Designing a minibinder against a DUF3347 domain-containing protein

The target is a DUF3347 domain-containing protein from Solitalea.

Target sequence: MKIKFYIATALVAGVLAACNGQSKKAEAHDHSSHEGHDHEAEAAQTSTANPVLNNEALNNVYAHYIHLKNNLVASNEAEAKTAAQAVKTALDALKDPEATKAAETSASAADLKTLRASFDALTKQVERLIKKTGVKSGEIYVEFCPMANNDKGGYWLSNNKEIQNPYYGDQMMKCGSVKETLKQ

Starting binder sequence: DDFEDFEFEDPELREYQRRHYTRRFKRKMRRAKKNVKNPKLQKQMYKYVMKMVLEKYKNGDDDDDEVFEQFQ

Every structure and verdict here comes from prediction, and none from measurement.

Does V36Q/E66D/F71L favour or disfavour binding? In the starting design, our first incumbent, the binder's Val36 rests against target Met172, Glu66 grazes target Ile7 and Ala8, and Phe71 lies against target Met147, Met172 and Cys175. The mutant is predicted to disfavour binding strongly and is dropped. No reliable bound arrangement emerges. A polar glutamine and a smaller leucine may cover the sulfur-containing side chains less well, but the three changes cannot be judged separately.

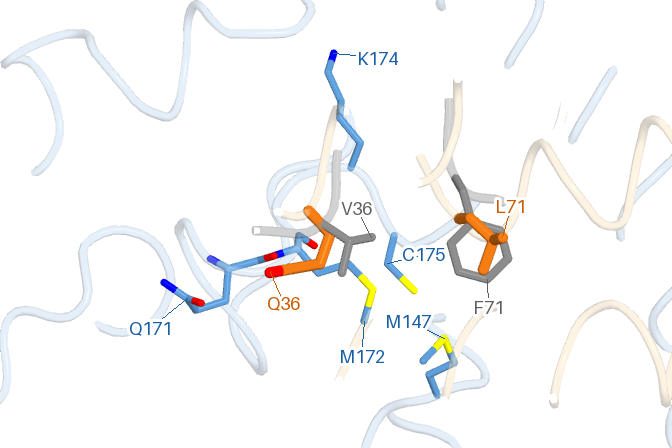
F71L and V36Q overlaid on the incumbent's pose near target Met147, Met172 and Cys175, with old side chains gray, new ones orange and target residues blue. Only one of the repeated predictions is pictured each time, with dashes for its possible hydrogen bonds; the discussion ignores those that don't recur across predictions.

Could K37Q cost the binder some of its grip? Lys37, in a binder loop, leans on target Gln171, and their backbones share a hydrogen bond. No, the predicted grip stays much as before, and the incumbent stands. Gln37 keeps both contacts, probably because a backbone bond needs no particular side chain.

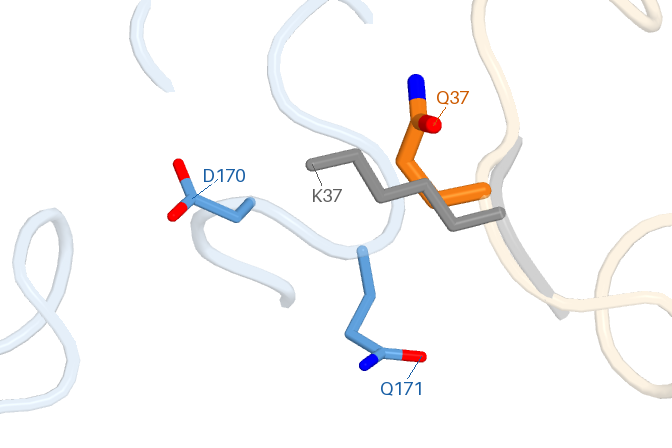
K37Q beside target Asp170 and Gln171.

How does Q44R compare with the incumbent in affinity? Gln44, on the binder's third helix, touches target Met147. The mutant is predicted to outperform the incumbent and replaces it. The binder shifts, and Arg44 keeps the Met147 contact while adding a salt bridge to target Asp151 and a hydrogen bond to target Tyr168. Arginine's long stem can lie along methionine while its charged tip reaches polar partners, which likely explains the gain.

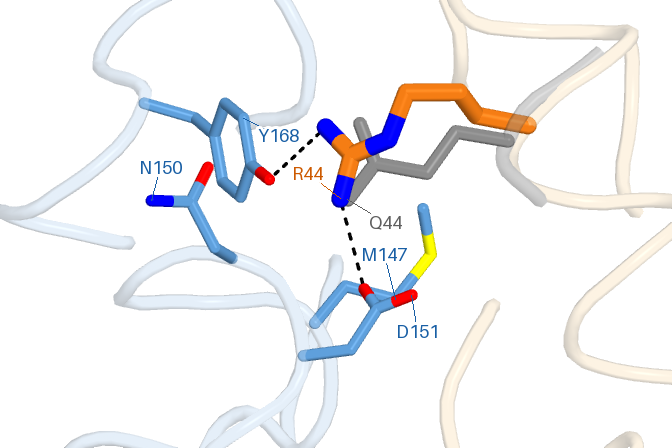
Q44R with target Met147, Asn150, Asp151 and Tyr168.

Is Q42K/Q72L favourable or unfavourable for binding? Gln42, on the third helix, has no lasting hold on the target, and Gln72, the binder's last residue, only brushes target Lys174. The pair is predicted to favour binding, and both changes go forward. Lys42 still makes no consistent contact and Leu72 still just brushes Lys174, so the contacts do not explain the gain.

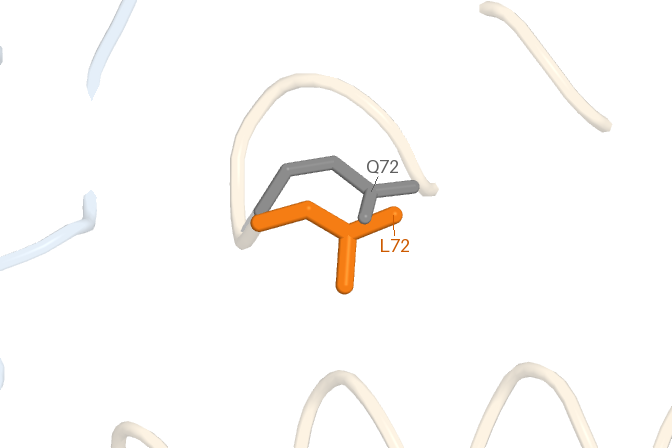
Q72L, with no target residue near enough to draw.

Might V36Y/Q70F/F71V weaken the binder's hold? Val36 sits against target Met172. On the fourth helix, Gln70 touches target Pro146 and forms a backbone hydrogen bond with target Gly176, while Phe71 now contacts target Met147 and Cys175. Yes, the predicted hold loosens drastically, and the incumbent stays. The mutant has no dependable placement on the target. Bulky rings at 36 and 70 may crowd the interface, or valine may be too short to replace the ring at 71.

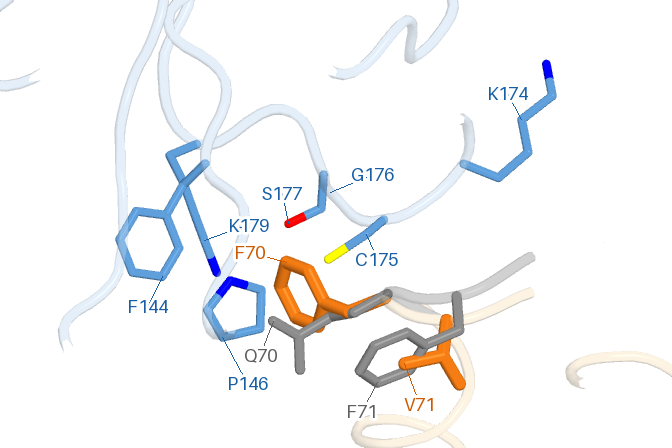
Q70F and F71V overlaid on the incumbent's pose near target Pro146, Cys175, Gly176 and Ser177.

How does the affinity of N38L/L41K/E69D compare with the incumbent's? The binder's Asn38 skims target Gln171, Leu41 nestles against target Tyr168, Gln171 and Met172, and Glu69 skims target Gly176. The mutant falls far short in the prediction and is set aside. Its position on the target is uncertain. L41K is the natural suspect, since it puts a charge where leucine covers a ring and a methionine, though the other changes may contribute.

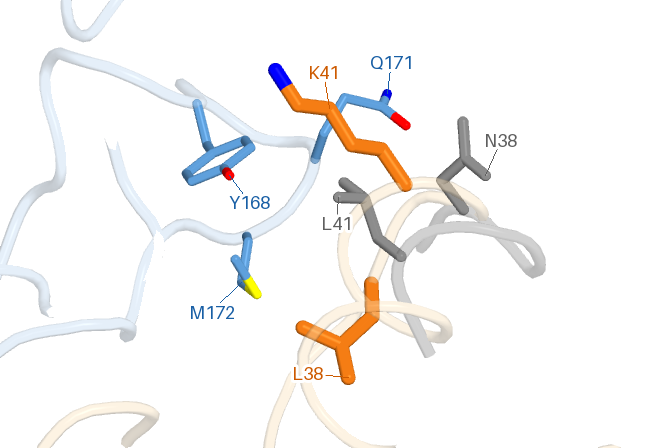
L41K and N38L overlaid on the incumbent's pose near target Tyr168, Gln171 and Met172.

Does M45Y/L72D help or hinder binding? Met45, on the third helix, lies against target Met147, and the binder's Leu72 grazes target Lys174. The pair is predicted to hinder binding severely, so neither change is kept. No trustworthy complex is found. Tyrosine's hydroxyl might lack a partner beside the methionine, or aspartate might unsettle the binder's already acidic tail.

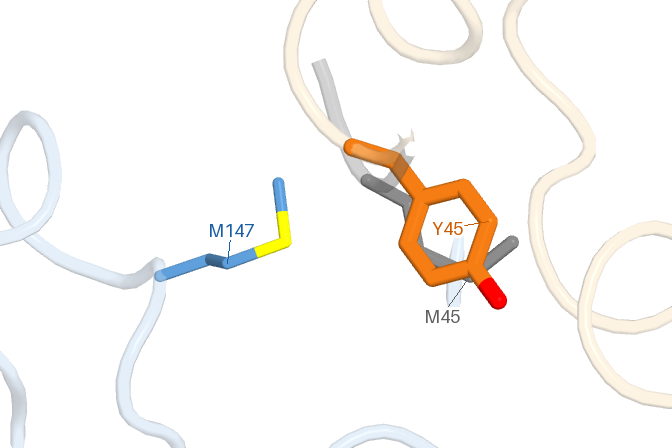
M45Y overlaid on the incumbent's pose beside target Met147.

Could M52K cost the binder any grip? Met52, further along the third helix, has no regular contact with the target. No, the modelled grip is about the same, and the incumbent remains. Lys52 also stays clear of the target, which probably explains why a charge is tolerated here.

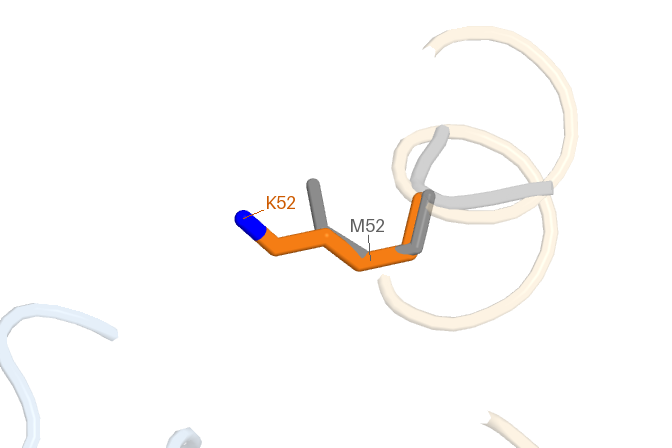
M52K, with no target residue within drawing range.

Where does M45F/M52K/V53L stand against the incumbent in affinity? All three positions are on the third helix, where Met45 touches target Met147 and neither Met52 nor Val53 engages the target consistently. The mutant is predicted to outperform the incumbent, and all three changes are carried forward. Phe45 keeps the Met147 contact, while Lys52 and Leu53 gain none.

Aromatic rings pack well against methionine, and M52K did little alone, so Phe45 is a plausible source of the gain. Leucine could also help by steadying the helix, and neither change is isolated. Since a ring fits at 45, the earlier M45Y/L72D result may reflect the hydroxyl or the aspartate more than ring size.

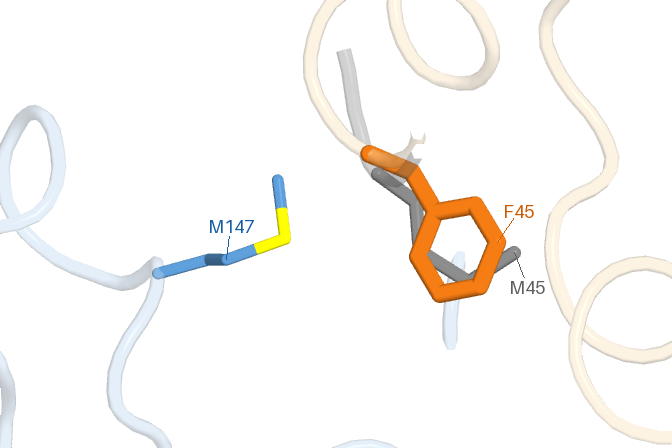
M45F beside target Met147, with the previous binder overlaid on the mutant's pose.

Does Y21I/F25E/K26R favour or disfavour binding? The binder's Tyr21 is in a loop, Phe25 and Lys26 are on its second helix, and none keeps in contact with the target. The mutant is predicted to disfavour binding and is discarded. The new residues make no stable contacts either, so the interface offers no explanation. Losing two aromatic side chains might disturb the binder's own fold.

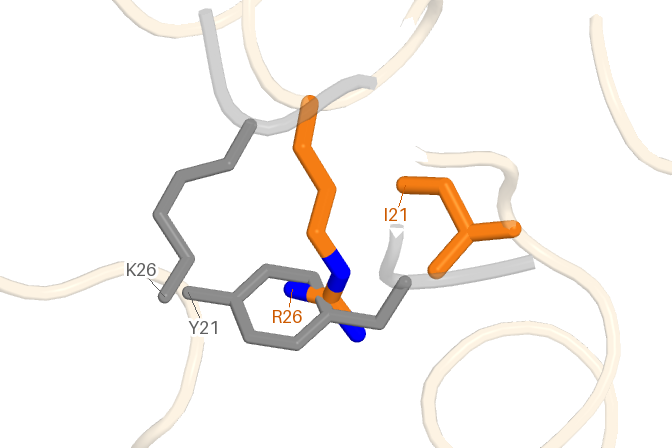
K26R and Y21I, with the incumbent overlaid on the mutant's pose and no target residue close enough to show.

Could R19H/R44S loosen the binder's grip? Arg19, on the first helix, has no settled contact with the target. Arg44 lies along target Met147, hydrogen bonds to its backbone and to target Tyr168, and forms a salt bridge with target Asp151. Yes, the predicted grip loosens greatly, and the incumbent is retained.

His19 gains no contact, and Ser44 only grazes Met147. The binder shifts and its Asn38 now rests on and hydrogen bonds to target Gln171, without making up the loss. Serine is likely too short to reach arginine's partners, a reading that fits the gain from Q44R alone.

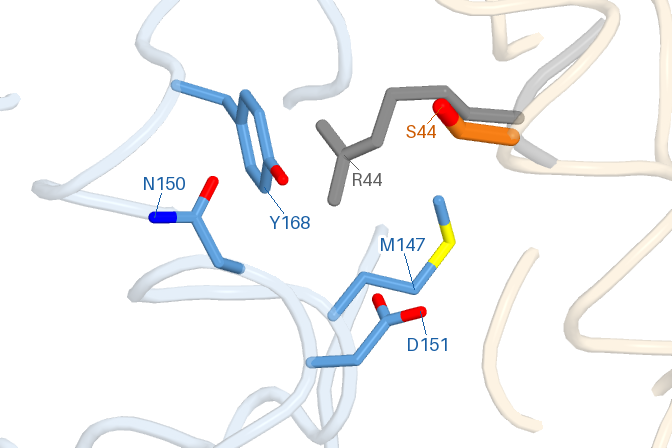
R44S with target Met147, Asn150, Asp151 and Tyr168.

How does D5N/K26R/K33A compare with the incumbent in affinity? Asp5 is in a loop near the start of the binder, Lys26 and Lys33 are on the second helix, and none has a persistent target contact. The predicted affinity matches closely, and the changes are not adopted. The replacements form no lasting contacts either, so removing these two charges and exchanging a third seems to matter little.

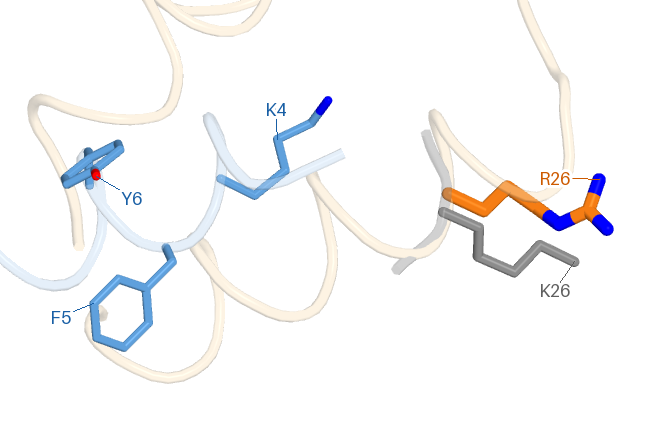
K26R with target Lys4, Phe5 and Tyr6.

Does K33A by itself help or hinder binding? The binder's Lys33 has no regular partner on the target. The change is predicted to do neither, and the incumbent stays. Ala33 has no partner either, and alanine suits a helix, so the long charged side chain appears dispensable.

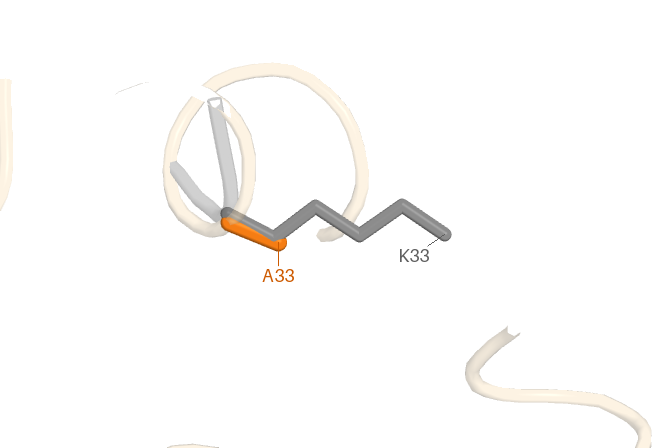
K33A, with the incumbent overlaid on the mutant's pose and no target residue near enough to draw.

Might Y48L cost the binder some of its hold? Tyr48, on the third helix, spans target Pro146, Met147 and Asp151. Yes, the predicted hold weakens sharply, and tyrosine is kept. Leu48 still touches Pro146 and Met147 but no longer reaches Asp151. The binder shifts, its Leu41 loses target Gln171, and its Asn38 settles against that residue with hydrogen bonds, including one between backbones.

This is a single change, so the loss traces to position 48. Tyrosine's broad ring and polar tip probably suit a surface running from proline and methionine to aspartate, which leucine cannot cover.

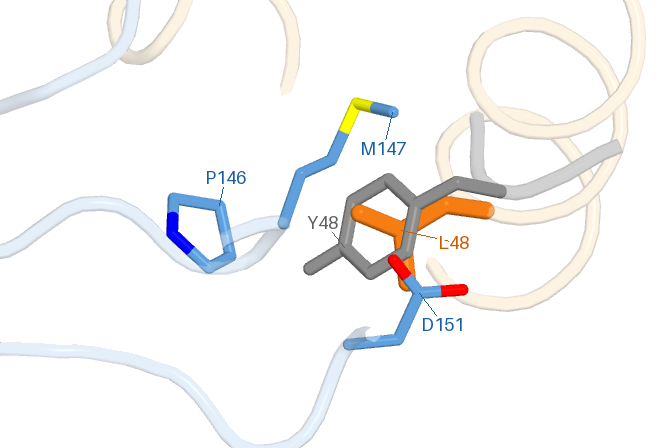
Y48L with target Pro146, Met147 and Asp151.

How does R18Y/V36N/N38T measure up to the incumbent in affinity? Arg18, on the first helix, has no sustained target contact, while the binder's loop residues Val36 and Asn38 respectively rest on target Met172 and brush target Gln171. The mutant is predicted to fall far short and is left behind. No convincing bound structure appears. Polar asparagine may be a poor neighbour for Met172, as glutamine and the bulkier tyrosine may be, but Val36 is never changed alone.

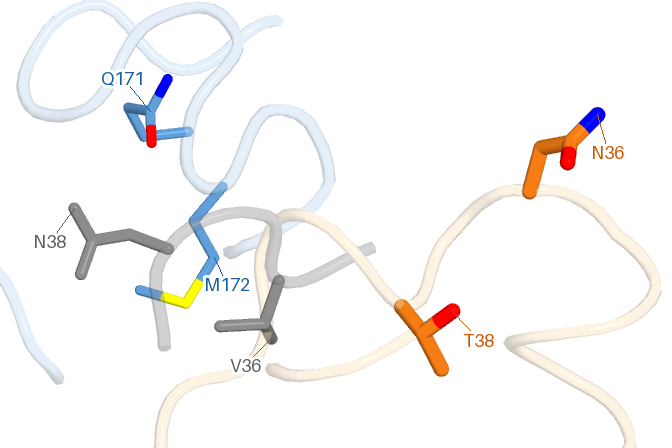
V36N and N38T overlaid on the incumbent's pose near target Gln171 and Met172.

Is K26R alone favourable or unfavourable for binding? Lys26, on the binder's second helix, has no consistent contact with the target. It is predicted to be neither, and the incumbent stands. Arg26 preserves the charge and gains no steady contact. This suggests that the earlier loss with Y21I/F25E/K26R came from one or both of the aromatic replacements.

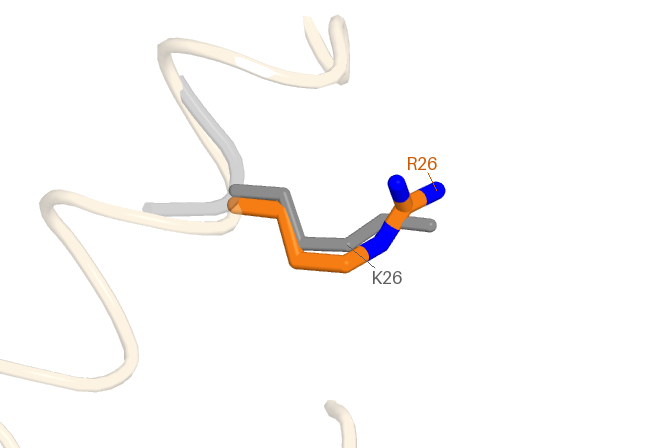
K26R, with the incumbent overlaid on the mutant's pose and no target residue within drawing range.

The best design overall carries Q42K/Q44R/M45F/M52K/V53L/Q72L. It is predicted to bind far better than the starting design, and its interface is modelled with confidence.

Final binder sequence: DDFEDFEFEDPELREYQRRHYTRRFKRKMRRAKKNVKNPKLKKRFYKYVMKKLLEKYKNGDDDDDEVFEQFL

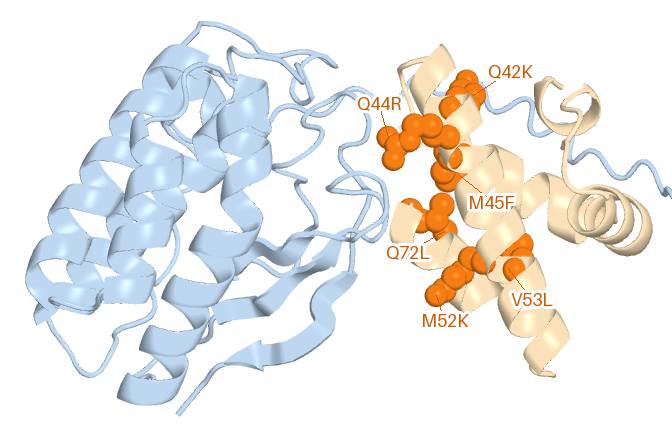
The whole final complex, with the target pale blue, the binder pale orange and side chains that differ from the start as orange spheres.

The predictions favour a binder that surrounds target Met147 and engages the loop residues around it. The clearest preferences are a long, positively charged arginine at binder position 44, reaching target Asp151 and Tyr168, and a broad tyrosine at 48, covering target Pro146, Met147 and Asp151. Evidence from combined changes also supports phenylalanine at 45 and 71 against Met147, and compact nonpolar residues at 36 and 41 against target Met172. Backbone hydrogen bonds from binder positions 37 and 70 to target Gln171 and Gly176, with the binder's Asn35 against target Lys174, complete the interface.

The predictions argue against a short side chain at 44 or leucine at 48 and, less firmly, against polar or bulky residues at 36, a charge at 41 or a smaller residue at 71. They tolerate the single changes tried at 26, 33, 37 and 52, but caution against replacing the binder's Tyr21 and Phe25 together, even though neither holds the target directly.